Researcher: The target is a formyl transferase C-terminal domain-containing protein from Aphanomyces astaci: MNMQMWRAVGETVGVMCAFASKSVMLIEMHVPSVADVAAMETHMATWTSPPRLDQVDAGSFFYDRFYNALWVRTADTKWVVVTKVQPAGRKVFTPADFANQNKLHPRTQYEFDAVLKE

The starting design is an 83-residue minibinder: MSEDERKRFELRAAVRKAAEKIKGRGLSPVEKLKAVKRIVREEFGIEASYESVALQMAALGAVSPEDAAELFRVVERLDAEDA

Modelled complex:
């Protein structure tokens, strides 16, 4: 998953994963700037339950309602910002649409899973 | 460029200009945040939450990391009161 996410940055090629037992394609993403990462991690440190950044596994993600983005952890302990996803059989969603569909809360850690076999 | 990417670009540009207008006024971090949000709305027509403005100010270096952390501790409450 993380190798595909890095390769998909700046491209239209989707990355397939799963969430809540449903397939999801991550279809638009970018690598955040150093300044954006510093600002976001400073923000995370002030949350009621700050993530232990050395313990946030690859594929974990946070919903950022203010950038309308999913901040996804990579295997090299960096971030990829996902801005469009497509749940199986659905139209393309923004992160806000995805969060509404799945009742995601800001400042809460969630996990993408491997692609499900049917 | 997606619509959301365009909106973020426009917000950052507006925040940069607003932060420059208030530079050197001796404002507290919260006073800076409120002033920037007001200018962004009034002069650039962009409605943005306190949290999003604070993130932009931190990313632009318009506030120190220590001041940014102070803002982040209050933005959720400020946005709730503004709703």
């Amino acid at each position: 998953m993380n190798m595909q996410m890095w390769r998909a940055v700046g491209e239209t090629v989707g990355v397939m994963c799963a969430f809540a037992s449903k397939s999801v394609m991550l279809i638009e993403m970018h690598v955040p700037s150093v300044a954006d990462v510093a600002a976001m991690e400073t923000h995370m440190a002030t949350w009621t339950s700050p993530p232990r950044l050395d313990q946030v596994d690859a594929g974990s993600f946070f919903y950022d309602r203010f950038y309308n983005a999913l901040w996804v952890r990579t295997a090299d302990t960096k971030w990829v910002v996902v801005t469009k996803v497509q749940p199986a059989g659905r139209k393309v969603f923004t992160p806000a649409d995805f969060a509404n569909q799945n009742k995601l809360h800001p400042r809460t850690q969630y996990e993408f899973d491997a692609v499900l076999k049917e | 460029m997606s619509e959301d990417e365009r909106k973020r670009f426009e917000l950052r540009a507006a925040v940069r200009k607003a932060a420059e207008k208030i530079k050197g006024r001796g404002l507290s971090p919260v006073e800076k945040l409120k002033a920037v949000k007001r200018i962004v709305r009034e002069e650039f027509g962009i409605e943005a939450s306190y949290e999003s403005v604070a993130l932009q100010m931190a990313a632009l270096g318009a506030v120190s990391p220590e001041d940014a952390a102070e803002l982040f501790r209050v933005v959720e409450r400020l946005d709730a009161e503004d709703a």

Where do they meet?

Modeller: The target offers a helical stretch from Ala35 to Thr46, loop residues Phe66, Tyr67 and Arg107, and strand residues including His30, Asn68 and Thr83. The binder faces them with helices 1, 3 and 4 and the loop before helix 3. All structures and outcomes here are computed, and only experiments could confirm them.

Researcher: Each candidate alters the best binder so far, the parent sequence. What does Arg8→Thr/Leu55→Arg/Ala59→Arg do?

Modeller: It is strongly disfavored by the calculation. In the parent sequence, Arg8 in helix 1 rests on target Tyr67. In helix 3, Leu55 lies against target His43 and Ala59 grazes the same target helix. Two long, charged arginines may fit poorly there, but the candidate has no reliable placement to confirm that.

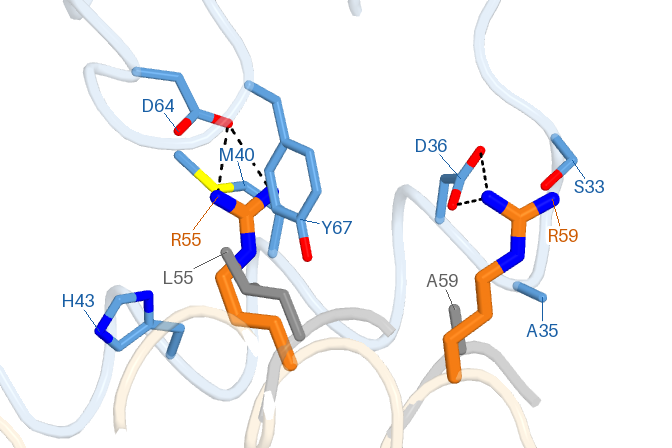
Leu55→Arg/Ala59→Arg near target Asp36, His43 and Tyr67, with old side chains gray, new ones orange and target residues blue. Dashes in these pictures mark polar contacts in a single prediction; some don't hold up in repeat predictions, and the text doesn't count them.

Researcher: And Ser49→Gly/Glu51→Ala?

Modeller: By the model, this is less likely to bind. Loop residue Ser49 touches target Phe66, while Glu51 in helix 3 hydrogen-bonds to target His43 and forms salt bridges with target Arg65 and Arg107. Stripping back both side chains plausibly removes that support, though the new arrangement is uncertain.

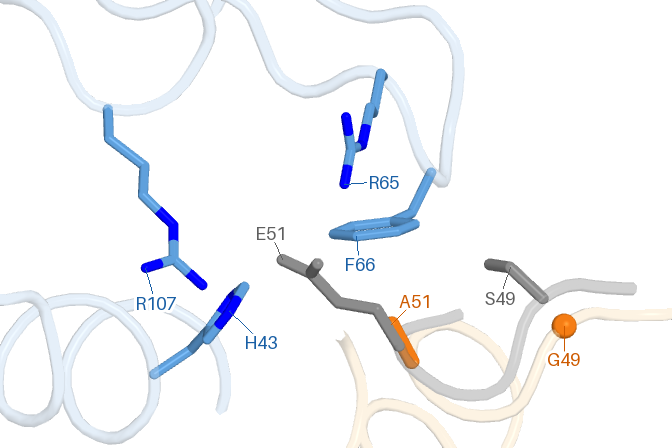
Ser49→Gly/Glu51→Ala beside target His43, Arg65, Phe66 and Arg107.

Researcher: What about Leu55→Phe/Gln56→Glu/Arg77→Glu?

Modeller: The calculation favors it, and it becomes the parent sequence. Where leucine meets target His43, Phe55 spreads across target Asp36, Ala39, Met40 and Tyr67. Glu56 keeps the hydrogen bond to target Tyr67, and position 77 has no lasting contact either way. Binder Arg8 gains a salt bridge to target Asp36, while binder Ser52 leaves target Phe66. The flat ring may fill this largely nonpolar patch better, but its contribution is not isolated.

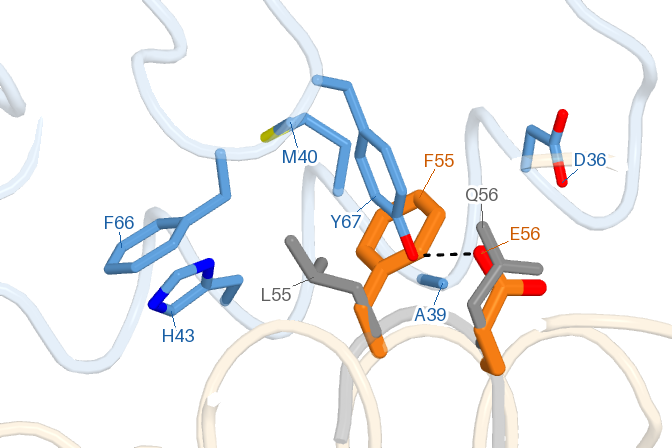
Leu55→Phe/Gln56→Glu with target Asp36, Ala39, Met40 and Tyr67.

Researcher: How does Phe55→Trp/Arg73→Lys fare?

Modeller: It is far less likely to bind, by the model, and no dependable complex emerges. Tryptophan may be too large for the space Phe55 occupies, and the shorter lysine in helix 4 may not reproduce Arg73's contact with target Thr46.

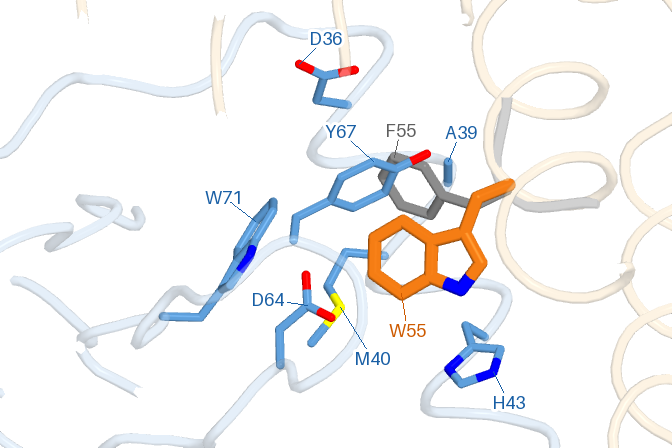
Phe55→Trp among target Ala39, Met40, His43 and Tyr67.

Researcher: And Ser49→Trp/Phe55→Trp/Pro65→His?

Modeller: The calculation strongly disfavors it. Trp55 reaches target His43 and Trp71 but gives up target Asp36 and Ala39, and binder Ser52 loses a backbone hydrogen bond with target Tyr67. Trp49 still meets target Phe66, and position 65 only skims the surface. Both Trp55 candidates fare badly, suggesting that the larger ring displaces its neighbors, although neither tests it alone.

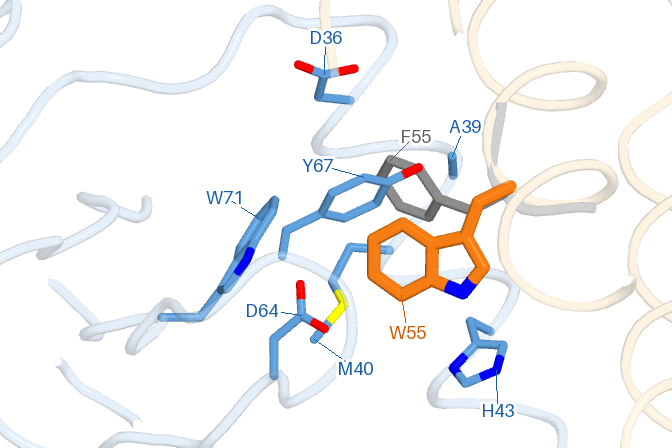
Phe55→Trp with target Met40, His43, Tyr67 and Trp71.

Researcher: What happens with Glu51→Asp/Ala68→Tyr?

Modeller: Binding becomes much less likely, by the model. Aspartate keeps the charge but is one carbon shorter, so it may fall short of target His43 and Arg107. Tyrosine adds bulk where Ala68 in helix 4 just brushes target Thr42. Without a trustworthy pose, either explanation is tentative.

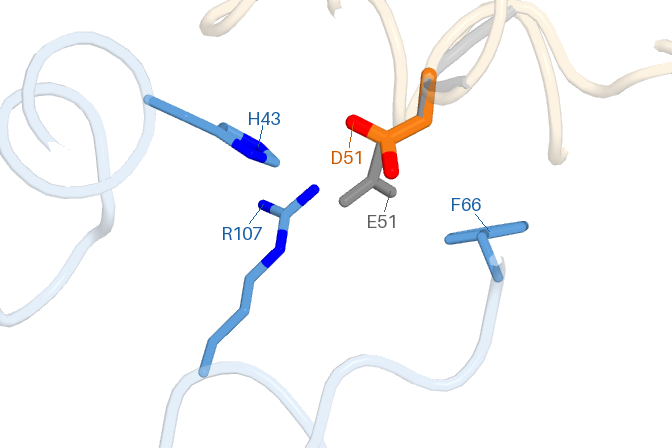
Glu51→Asp, overlaid on the parent sequence's pose, near target His43, Phe66 and Arg107.

Researcher: What about Glu47→Tyr/Glu76→Gln?

Modeller: This pair is favored by the calculation and carried forward. In helix 4, Glu76's salt bridge to target Arg107 gives way to a hydrogen bond and packing from Gln76, so a neutral amide appears to be an adequate partner. Loop position 47 makes no persistent contact before or after, and the contacts do not settle which substitution helps.

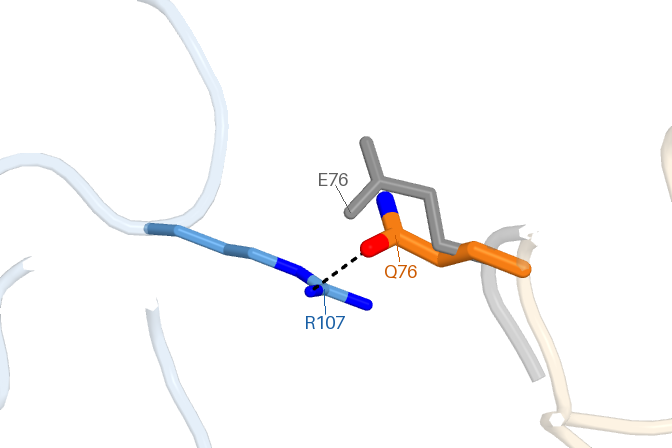
Glu76→Gln beside target Arg107.

Researcher: And Phe55→Leu/Glu56→Asn/Gln76→Glu?

Modeller: The model makes it less likely to bind. Leu55 keeps the ring's partners and adds target His43, Asn56 still hydrogen-bonds to target Tyr67, and Glu76 regains its salt bridge. However, binder Arg8 loses its bridge to target Asp36. That bridge arrives and departs with Phe55 and Glu56, hinting that one or both help position it.

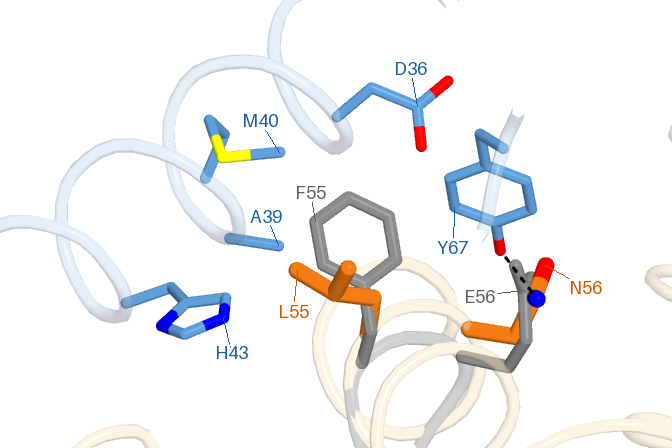
Phe55→Leu/Glu56→Asn near target Asp36, Met40, His43 and Tyr67.

Researcher: How about Arg8→Gly/Ala58→Leu?

Modeller: It is heavily disfavored by the calculation. Glycine forfeits Arg8's contacts with target Asp36 and Tyr67, and may loosen helix 1. In helix 3, Leu58 keeps alanine's contact with target Ala39 and adds target Thr42, while binder Arg73 comes off target Thr46.

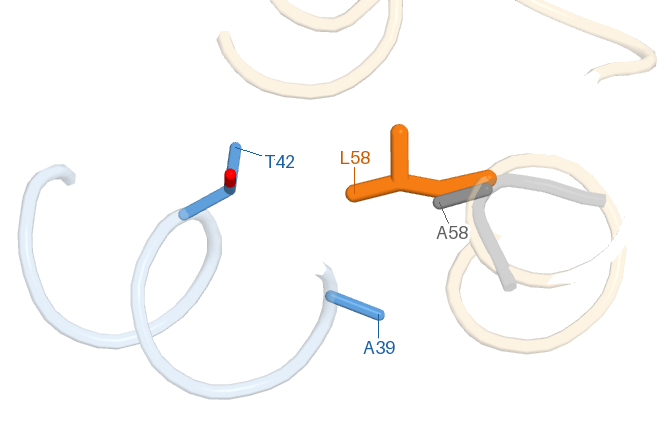
Ala58→Leu against target Ala39 and Thr42.

Researcher: And Leu11→Phe/Ala58→Leu?

Modeller: That too is far less likely to bind, by the model. Position 11 in helix 1 only grazes target Tyr67 with either side chain, and Leu58 again meets target Ala39 and Thr42. With Arg8 retained, suspicion falls on the shared leucine, since alanine may let the helices approach more closely.

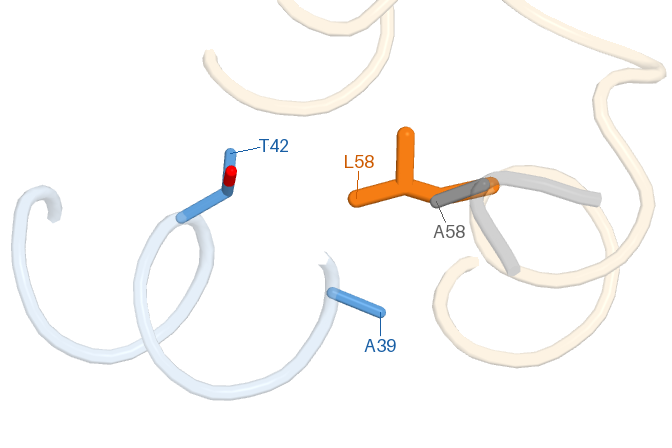
Ala58→Leu beside target Ala39 and Thr42.

Researcher: What does Glu5→Gln/Arg12→Lys do?

Modeller: By the model it is more likely to bind, so both helix 1 substitutions stay. Glu5 has no stable partner, whereas Gln5 lies against target His30 and Thr83 and hydrogen-bonds to the backbone of target Tyr67. Lys12 preserves arginine's salt bridge to target Asp36. In the starting design Glu5 sits near target Glu28, so removing its negative charge may let it settle here.

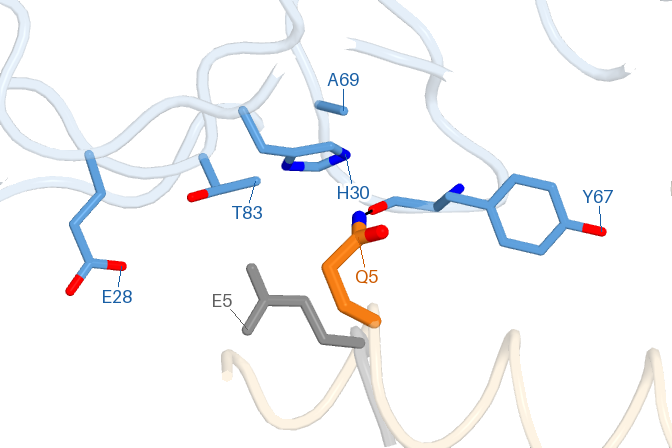
Glu5→Gln with target Glu28, His30, Tyr67 and Thr83.

Researcher: And Gln5→Asn/Leu11→Met/Glu51→Arg?

Modeller: The calculation disfavors this candidate. Asn5 loses glutamine's contacts, presumably through shorter reach. Met11 gains packing against target Tyr67, and Arg51 keeps its hold on target His43 and Phe66 while switching its salt bridge from target Arg107 to Asp64. Binder Asp4 and Gln76 also lose packing, and the new contacts apparently do not compensate.

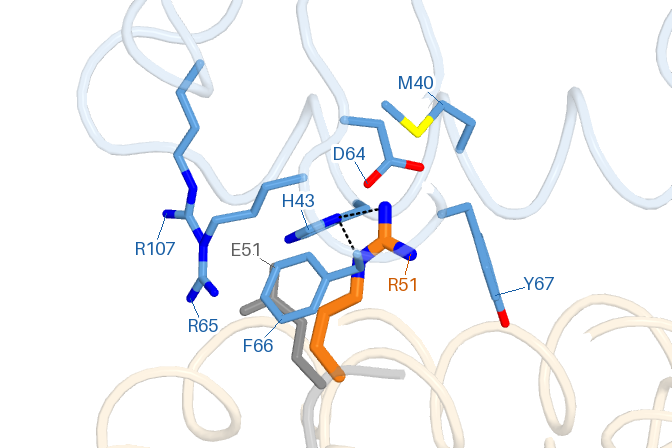
Glu51→Arg near target His43, Asp64, Phe66 and Arg107.

Researcher: What about Leu11→Tyr/Lys12→Arg/Glu51→Gln?

Modeller: It is much less likely to bind, by the model. Tyr11 leans on target Tyr67 and Arg12 still pairs with target Asp36. Gln51 loses the hydrogen bond to target His43, and a hydrogen bond replaces its salt bridge to target Arg107. Binder Asp4 leaves target Asn68 and binder Gln5 leaves target Thr83, suggesting that helix 1 shifts.

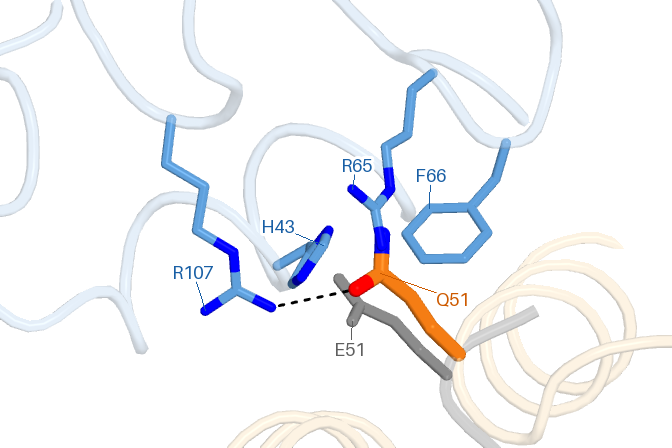
Glu51→Gln with target His43, Phe66 and Arg107.

Researcher: How does Asp4→Arg/Pro65→Phe fare?

Modeller: The calculation disfavors it sharply. Arg4 still touches target Asn68 but lacks aspartate's hydrogen bond, perhaps because that spot suits a short acceptor. Where Pro65 in helix 4 hardly reaches target Thr42, phenylalanine presses on target Ala38 and Ala39, possibly tilting the binder. Binder Gln5 again loses target Thr83.

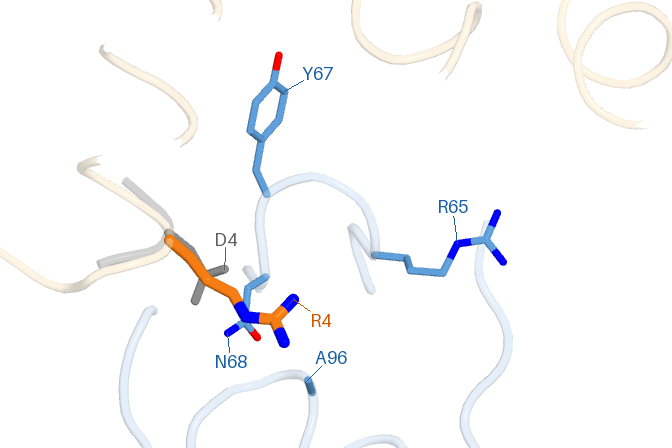
Asp4→Arg near target Arg65, Tyr67 and Asn68.

Researcher: And Ala59→Ile/Ala69→Leu?

Modeller: Binding is far less likely, by the model. Ala59 lightly touches target Ala35, Asp36 and Ala39, and Ala69 in helix 4 skims target Thr42 and Thr46. Those gaps may be too narrow for branched side chains, though the candidate cannot be placed with confidence.

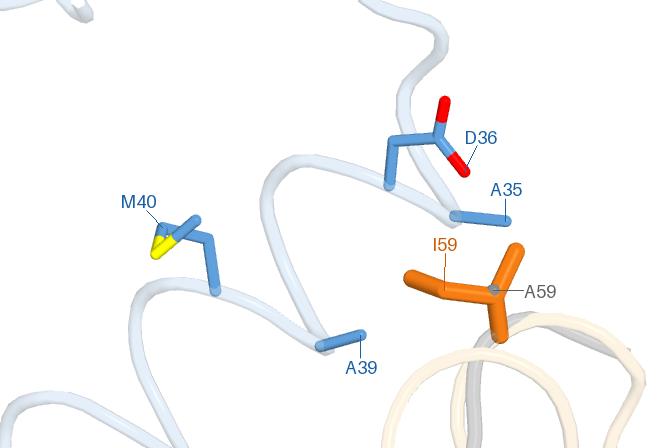
Ala59→Ile, overlaid on the parent sequence's pose, beside target Ala35, Asp36 and Ala39.

Researcher: What happens with Glu51→Tyr/Glu56→Arg?

Modeller: This is strongly disfavored by the calculation. Tyr51 retains the hydrogen bond to target His43 and reaches target Tyr67, but loses the bridge to target Arg107. Arg56 trades a hydrogen bond with target Tyr67 for a salt bridge to target Asp36, where it may compete with binder Arg8 and Lys12. Binder Asp4 also detaches from target Asn68.

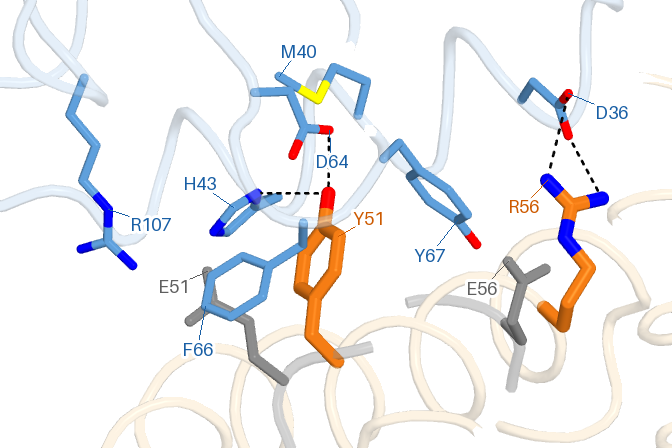
Glu51→Tyr/Glu56→Arg with target Asp36, His43, Tyr67 and Arg107.

Researcher: And Phe9→Arg/Ser49→Leu/Glu51→Asn?

Modeller: The calculation favors it, and all three are kept. Ser49 only brushes target Phe66 in the parent sequence, whereas Leu49 sits against the ring. Asn51 keeps the hydrogen bond to target His43 and the contact with target Phe66, while target Arg107 loses its salt bridge and its packing with binder Gln76. Position 9 has no consistent contact either way. Better nonpolar coverage may outweigh those losses, but the substitutions are not separated.

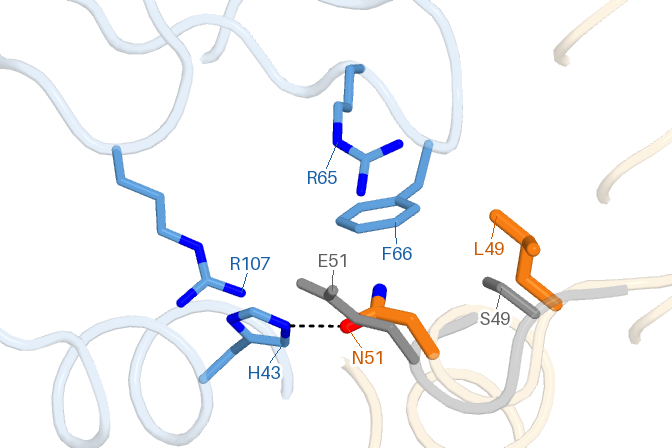
Ser49→Leu/Glu51→Asn near target His43, Phe66 and Arg107.

Researcher: Which design is best overall?

Modeller: That candidate, which by the model is far more likely to bind than the starting design: MSEDQRKRRELKAAVRKAAEKIKGRGLSPVEKLKAVKRIVREEFGIYALYNSVAFEMAALGAVSPEDAAELFRVVQELDAEDA

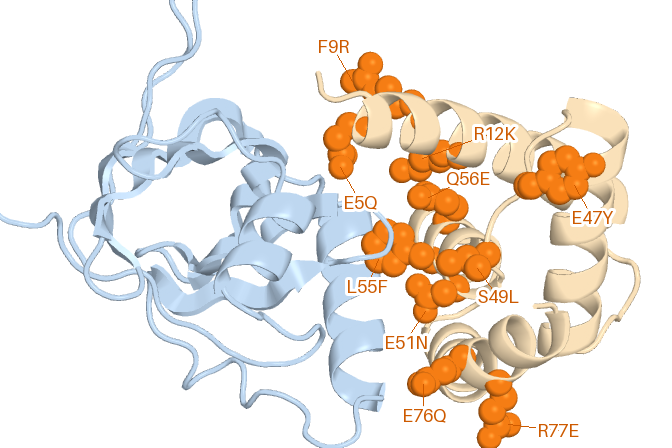
The whole final complex, with the target pale blue, the binder pale orange and side chains that differ from the start as orange spheres.

Researcher: What does this target want from a binder?

Modeller: The predictions favor fitted nonpolar contacts: binder Phe55 on target Ala39, Met40 and Tyr67, and binder Leu49 on target Phe66. Binder Phe72, never varied, covers target Thr42, His43 and Thr46, with binder Arg73 alongside.

Around these they favor polar groups of suitable reach: Asp4 for target Asn68, Gln5 for target His30, Thr83 and the Tyr67 backbone, Ser52 and Glu56 for target Tyr67, and positive Arg8 and Lys12 for target Asp36. Binder position 51 accepts glutamate or asparagine hydrogen-bonded to target His43. Its charge appears dispensable, yet that bond alone does not rescue the arginine or tyrosine candidates.

The predictions argue against tryptophan or arginine at binder position 55, removing Arg8, and enlarging Ala58, Ala59, Pro65, Ala68 or Ala69, which face the target helix. Every candidate combines substitutions, so these preferences are inferences, but on that face small side chains are consistently favored.